User: The target is acyl carrier protein from Campylobacter.

Target sequence: MQEITEILQSVRGDIDFTNATNLVSDGIITSFDILQIVMKLEEEFDIEIEPQYIEPENFNSAKAIKEMIEKLKNAN

Starting antibody Fv: VH: QVQLVQSGAEVKKPGASVKVSCKAFGYTFTDHLMHWVRQAPGQGLEWVGWILPQSGKTNYAQKFQGRVTMTRDTSISTAYMELSRLRSDDTAVYYCARMSNRYDPFDIWGQGTMVTVSS VL: DIQMTQSPSSVSASVGDRVTIACRASESIGNRLNWYQQRPGKAPQLLIYAASNLESGVPSRFSGSGSGTDFTLTINSLQPEDFATYYCQQNESLKVTFGGGTKLEIK

Structure prediction before any mutation:
Amino acid sequence: MQEITEILQSVRGDIDFTNATNLVSDGIITSFDILQIVMKLEEEFDIEIEPQYIEPENFNSAKAIKEMIEKLKNAN
Amino acid sequence: QVQLVQSGAEVKKPGASVKVSCKAFGYTFTDHLMHWVRQAPGQGLEWVGWILPQSGKTNYAQKFQGRVTMTRDTSISTAYMELSRLRSDDTAVYYCARMSNRYDPFDIWGQGTMVTVSS
Amino acid sequence: DIQMTQSPSSVSASVGDRVTIACRASESIGNRLNWYQQRPGKAPQLLIYAASNLESGVPSRFSGSGSGTDFTLTINSLQPEDFATYYCQQNESLKVTFGGGTKLEIK
């Protein structure tokens, strides 16, 4: 969780991601922010995030991102 | 000034490949997703796919999966779309379009590249 | 994939008329709906983003409304330069889809 929050803050240092929700749904982060986050997550966790996972429900909170990463790590 | 300039018209035979280029001017190429959209004569707009210039990550419409390859060269701010195993119903104008980071509409379009596939 | 149904496919109108174009999504897309204008022989141009926001430089006679699944583009007091084809586009997903288009012709 701390690693994920650090990645998020490296892309958007102006946002406190600890308890934030609806990040995508409320327009708090942009699609470009999401793709930057994806790049950093892939590097940090040595995974590939397939395009079908790049959707609001997976990126609306740090918790949602963590759950997505855990799914992807288990599928390998 | 912000613009996208595409390569010139192409005439191809069925079974060949075509590679269309799209050069970006006036903005940071790697800060925006690039989409490709085509339009057959007299028809509507059809999304082909997108590329993220920073990483080269792509996503293609299922109809084109296996026949389209999108690439880029960040040193010259240029995106490419290659379509292989061409058939006559691939005849269309192919557009590149920049995605705005403000609500993700396509705010800048290239002028289009006509690709004609005929025997 | 999210299907976009646009109606009518064509409309014939006179300068000064009010025209309304409808766009329906196969599932809720919130306000993630854009409108583009394409004049003959030209690339599409952004008119409206996020259902109701006018792009810079777009005349105020254009307006967009709706949310969820049902959206409209309205042109008040049609001008000669407005005779073009109009497309809606959903961008709820990065796999965008376009409506079939509405051709606006001079009566």

All structures and binding outcomes here are predictions, untested by experiment.

The first mutant is H:K57R + H:N59Y, with H: and L: marking the antibody's heavy and light chains, each numbered sequentially. What happens?

Expert: In CDR-H2, H:Lys57 forms a salt bridge with target Glu42 and a hydrogen bond to the backbone of target Ile49, while H:Asn59 rests against target Pro51. Computed binding goes up, and this mutant becomes the current lead.

H:Arg57 keeps the salt bridge, though not the hydrogen bond in this model, and H:Tyr59 stays on Pro51. Elsewhere, L:Leu94 reaches target Ile54 and H:Gln54 leaves target Met39. Arginine's broad charged group or an aromatic ring against proline could help, but this pair cannot separate the two.

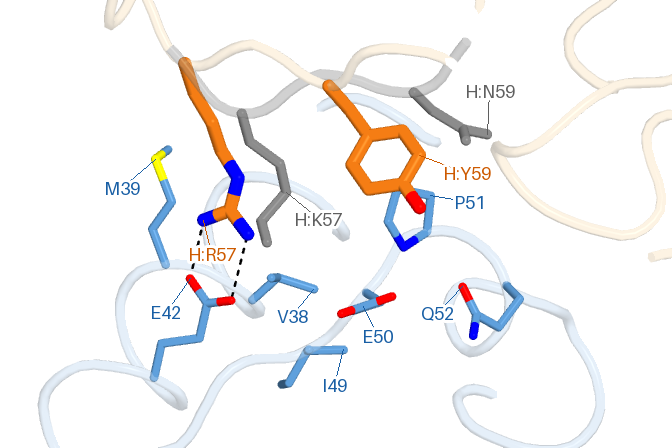
H:K57R + H:N59Y, with old side chains in gray, new ones in orange and target residues, including Glu42, Ile49 and Pro51, in blue. Here and below, any dashes link polar atoms that lie close in one sampled model; the text follows the consensus of the predictions, so the two can differ.

User: What about H:Q54E, in the same loop?

Expert: H:Gln54 hydrogen-bonds to target Gln36. The predicted effect is neutral, so the current lead stays. Glutamate also bonds to Gln36, and H:Asn101 picks up target Thr30. A similarly shaped side chain seems adequate as long as that bond survives.

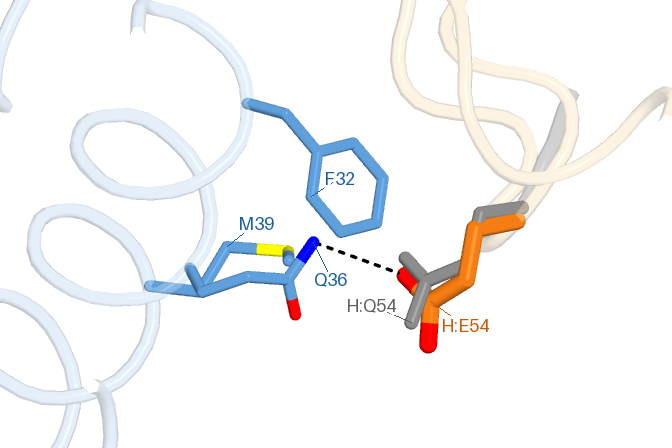
H:Q54E with target Phe32, Gln36 and Met39.

User: How does L:V96A fare?

Expert: L:Val96, in CDR-L3, has no lasting contact with the target. The mutant outperforms the current lead in silico and replaces it. Alanine stays clear of the target too, but nearby L:Ser93 gains a hydrogen bond to the backbone of target Ile54. The smaller side chain may let the loop settle more favorably.

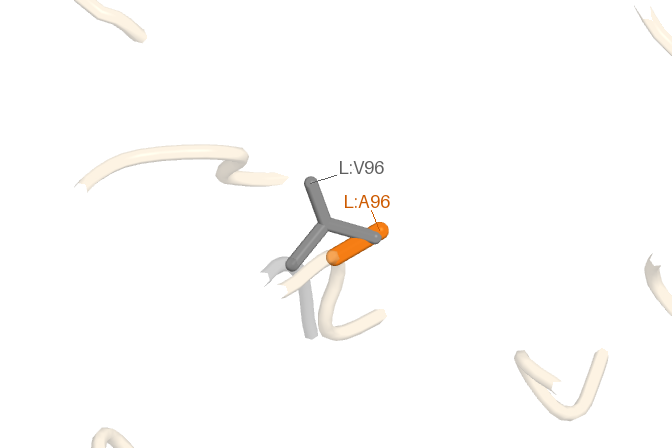
L:V96A, with the old binder laid onto the new pose and no target residue near enough to draw.

User: And H:Y59F?

Expert: H:Tyr59 lies against target Pro51. Computed binding is about level, and tyrosine is retained. Phenylalanine covers the same proline, which suggests the hydroxyl is dispensable. H:Asp104 loses its bond to the backbone of target Ser31 and L:Ser93 leaves target Glu55, at no evident cost.

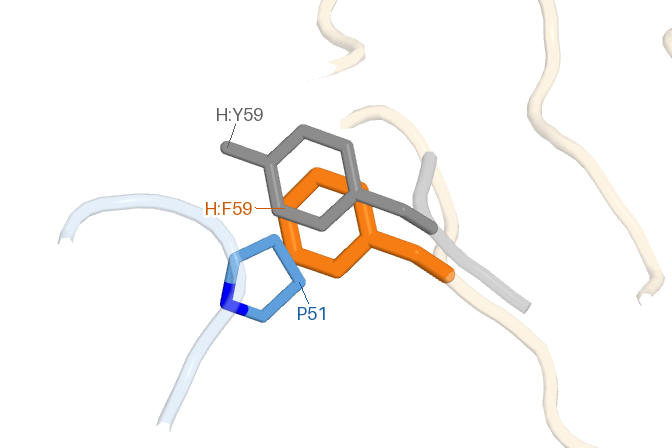
H:Y59F beside target Pro51.

User: What does H:N101Q do in CDR-H3?

Expert: H:Asn101 only grazes target Thr30 and Phe32. The mutant is a comparable predicted binder and is not carried forward. The longer glutamine settles against Phe32, and H:Leu52 reaches target Met39, but the added contact brings no clear benefit.

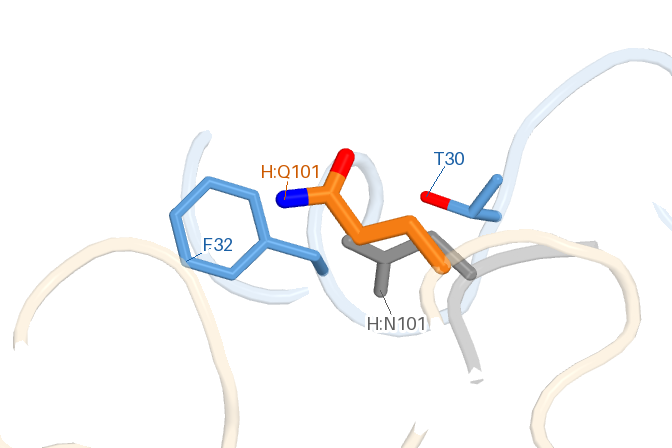
H:N101Q with target Thr30 and Phe32.

User: What about H:D104H, also in CDR-H3?

Expert: H:Asp104 hydrogen-bonds to both the side chain and the backbone of target Ser31. Computed binding goes down sharply. The mutant's placement on the target is too uncertain to describe new contacts. A compact carboxylate can accept bonds from a hydroxyl and a backbone amide at once, an arrangement the bulkier histidine probably cannot reproduce.

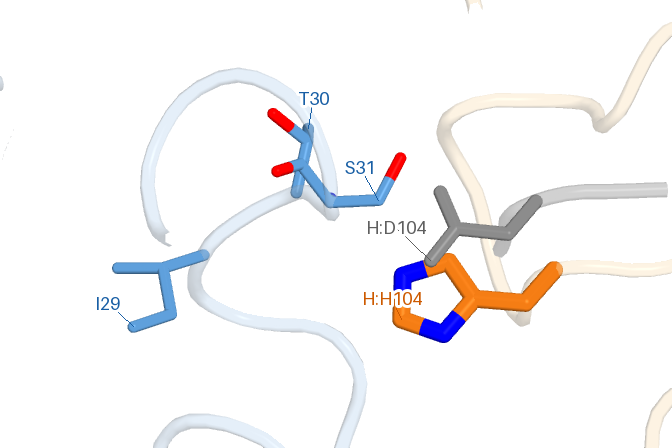
H:D104H with target Ile29, Thr30 and Ser31.

User: How does H:D31F compare?

Expert: H:Asp31, in CDR-H1, brushes target Phe32. The predicted effect is negative. The new ring also makes only glancing contact with Phe32, so the contacts do not explain the drop. One possibility is that it adds hydrophobic surface without burying it.

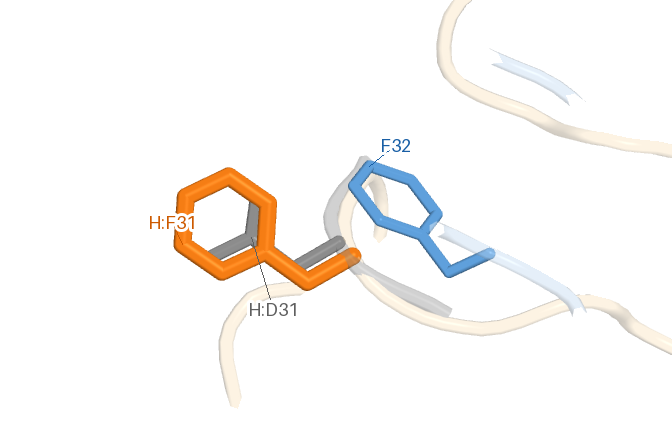
H:D31F near target Phe32.

User: What is the effect of H:N101L?

Expert: H:Asn101 lies just within reach of target Thr30 and Phe32. The mutant underperforms the current lead in silico. Leucine rests against Phe32, but L:Ser93 loses target Glu55 and L:Leu94 loses target Ile54. Since glutamine also reaches Phe32 without benefit, closer contact here seems to offer little, and leucine may gain it at the expense of the light chain's fit.

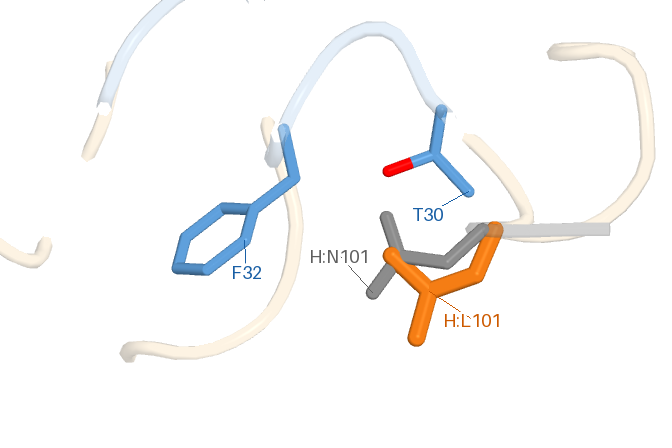
H:N101L with target Thr30 and Phe32.

User: What happens with H:L52V?

Expert: H:Leu52, in CDR-H2, sits against target Phe32 and Leu35. Valine makes a much poorer predicted binder. It holds Leu35 but loses Phe32, and L:Ser93 comes away from target Glu55. Being shorter and branched next to the backbone, valine probably cannot span this hydrophobic patch on the target helix.

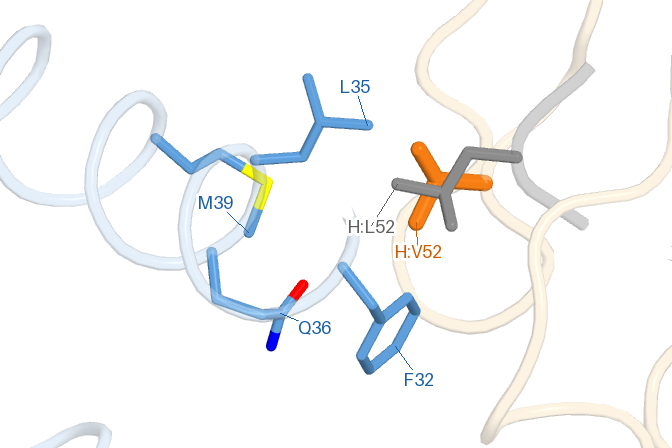
H:L52V with target Phe32, Leu35, Gln36 and Met39.

User: What if H:R57K restores the starting lysine?

Expert: In the current lead, H:Arg57 pairs with target Glu42 and also bonds to the backbone of target Ile49. The reversion underperforms in silico. Lysine keeps only the salt bridge. H:Asp104 also loses its backbone bond to target Ser31, while L:Glu92 and L:Ser93 leave target Pro56 and Glu55, respectively.

This isolates a benefit from arginine. Lysine reaches Ile49 in the starting design, so that bond is not unique to arginine, whose advantage may lie in steadying the wider interface.

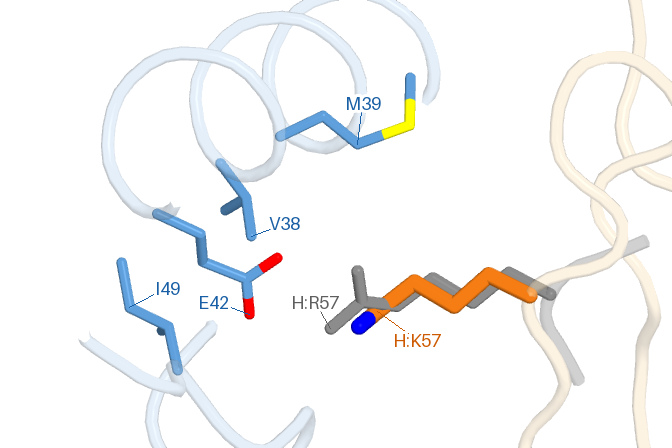
H:R57K with target Val38, Met39, Glu42 and Ile49.

User: And L:S93D?

Expert: L:Ser93 bonds to the backbone of target Ile54 and touches target Glu55. Computed binding goes down. Aspartate merely skims Ile54, although H:Leu52 gains target Met39. Placing a negative charge near Glu55 while giving up serine's contacts is a plausible cause.

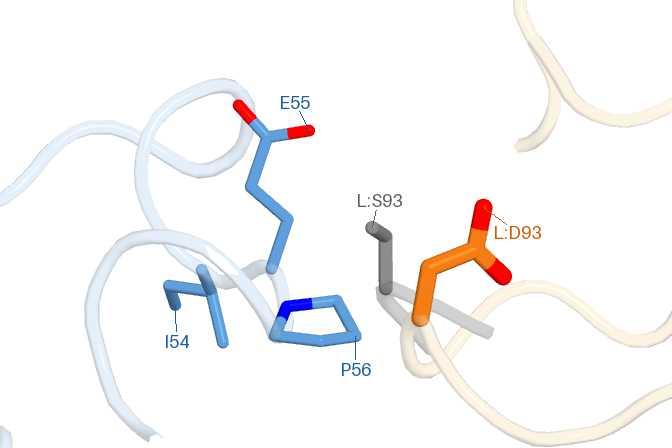
L:S93D with target Ile54, Glu55 and Pro56.

User: What does L:R32K do in CDR-L1?

Expert: L:Arg32 hydrogen-bonds to the backbone of target Val24. In silico the mutant roughly matches the current lead, which stays. Lysine hardly reaches Val24, H:Asp104 loses its backbone bond to target Ser31, and H:Leu52 gains target Met39. The bond to Val24 appears to matter little.

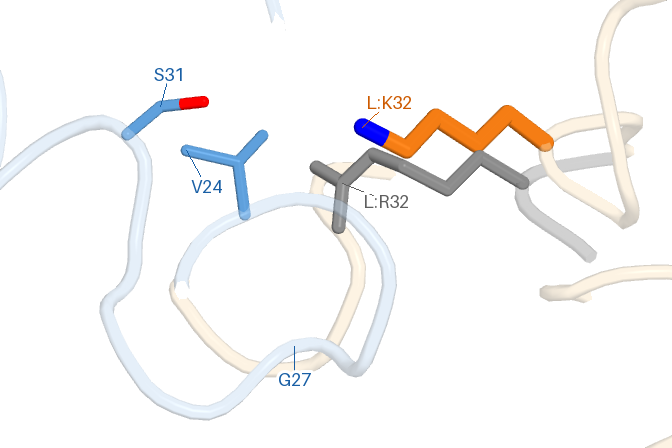
L:R32K with target Val24, Gly27 and Ser31.

User: How about H:L33I?

Expert: H:Leu33, in CDR-H1, contacts target Phe32 and Leu35. The predicted effect is positive, making this the current lead. Isoleucine keeps both partners and adds target Ser31. H:Leu52 also reaches target Met39, while L:Ser93 gives up its bond to target Ile54, so that bond is evidently not essential. Since leucine and isoleucine are the same size, the gain probably comes from a branching pattern that fits the helix more closely.

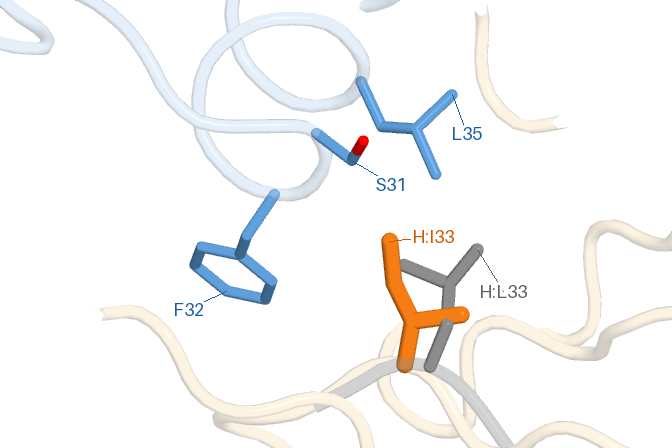
H:L33I with target Ser31, Phe32 and Leu35.

User: What does H:Q54E do on this background?

Expert: H:Gln54 still hydrogen-bonds to target Gln36. This time the mutant is a poorer predicted binder. Glutamate now makes only faint contact with Gln36, whereas it kept the bond when the mutation was neutral. Tolerance for it seems to depend on whether its surroundings let that bond form.

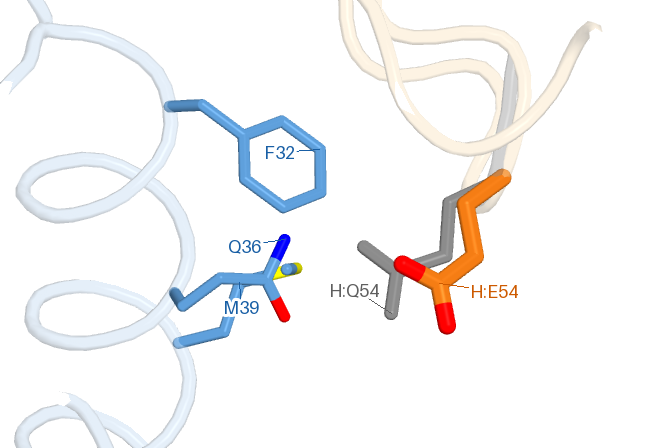
H:Q54E beside target Phe32, Gln36 and Met39.

User: What about L:K95N?

Expert: L:Lys95, in CDR-L3, does not consistently touch the target. The predicted effect is strongly negative. Asparagine finds no target partner either, and the bond between H:Gln54 and target Gln36 disappears. Local contacts offer no explanation, though lysine may support the loop's shape or the pairing of the two chains.

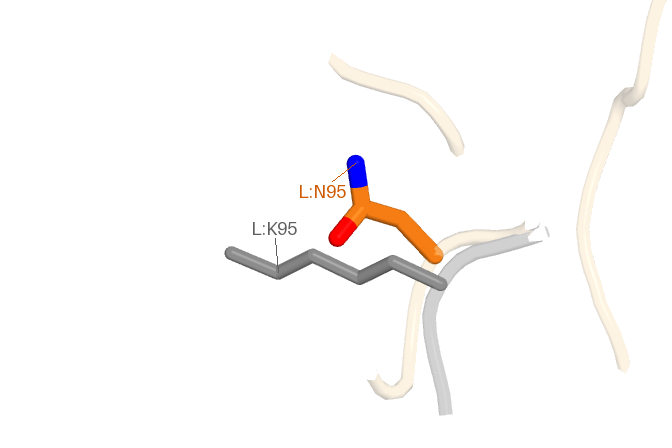
L:K95N, with the old binder overlaid on the new pose and no target residue within drawing range.

User: How does H:Q54R fare?

Expert: The partner of H:Gln54 is again target Gln36. This mutant underperforms by a wide margin in silico. Arginine lies against target Phe32 instead of bonding to Gln36, and H:Leu52 loses target Met39, although L:Ser93 regains its bond to target Ile54. Arginine is probably too long for the geometry that glutamine satisfies.

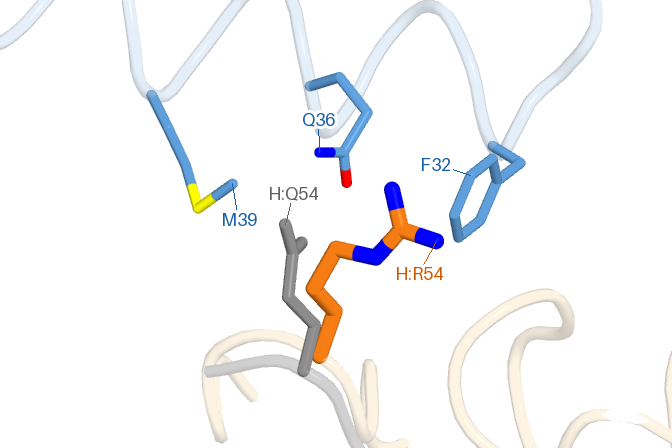
H:Q54R with target Phe32, Gln36 and Met39.

User: And H:L52I + L:K95S?

Expert: H:Leu52 spans target Phe32, Leu35 and Met39, while L:Lys95 has no stable target partner. Computed binding goes down steeply. H:Ile52 keeps Leu35 and Met39 but loses Phe32, and L:Ser95 remains off the target.

The antibody shifts, bringing H:His35, H:Trp50 and H:Met99 onto Phe32. H:Ile33 loses target Ser31 and Leu35, and H:Gln54 loses its bond to target Gln36. Other mutations at each position are damaging alone, so either or both could be responsible.

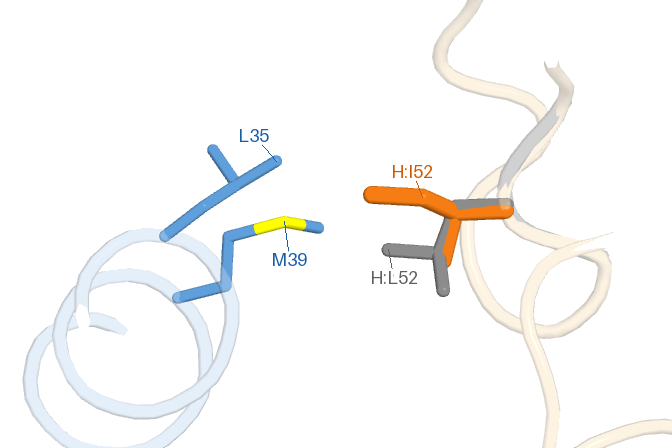
H:L52I with target Leu35 and Met39, the old binder laid onto the new pose.

User: Which design ranks highest overall?

Expert: The current lead, carrying H:L33I + H:K57R + H:N59Y + L:V96A, is a far better predicted binder than the start, and its interface is modelled with confidence.

Its sequence: VH: QVQLVQSGAEVKKPGASVKVSCKAFGYTFTDHIMHWVRQAPGQGLEWVGWILPQSGRTYYAQKFQGRVTMTRDTSISTAYMELSRLRSDDTAVYYCARMSNRYDPFDIWGQGTMVTVSS VL: DIQMTQSPSSVSASVGDRVTIACRASESIGNRLNWYQQRPGKAPQLLIYAASNLESGVPSRFSGSGSGTDFTLTINSLQPEDFATYYCQQNESLKATFGGGTKLEIK

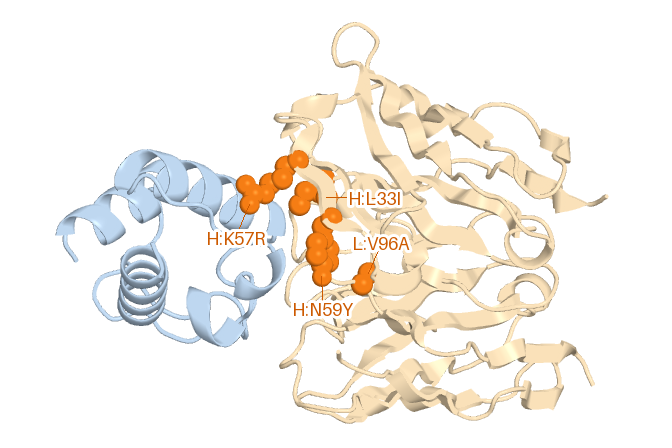
The whole final complex, with the target in pale blue, the binder in pale orange and side chains that differ from the start as orange spheres.

User: What does this target want from a binder?

Expert: The predictions favor closely fitted aliphatic side chains against the target's helical patch of Phe32, Leu35 and Met39. H:Ile33 and H:Leu52 supply them, with H:Trp50 and L:Leu94 also covering Leu35. Length and branching appear to matter, since even conservative swaps change computed binding.

Around that patch, they favor specific polar partners: the carboxylate of H:Asp104 for target Ser31, the amide of H:Gln54 for target Gln36, and H:Arg57 for target Glu42 and the Ile49 backbone. Against target Pro51, H:Tyr59 and H:Phe59 serve about equally. In CDR-L3, they prefer the small, uncharged L:Ser93, along with L:Lys95 and L:Ala96, which seem to act indirectly.

The changes to avoid, by these predictions, are histidine in place of H:Asp104, shortening H:Leu52, charged replacements for H:Gln54, an acid at L:Ser93 and the loss of L:Lys95. Hydrophobic replacements for H:Asp31 and H:Asn101 are also disfavored, so these positions at the rim of target Phe32 are best left polar.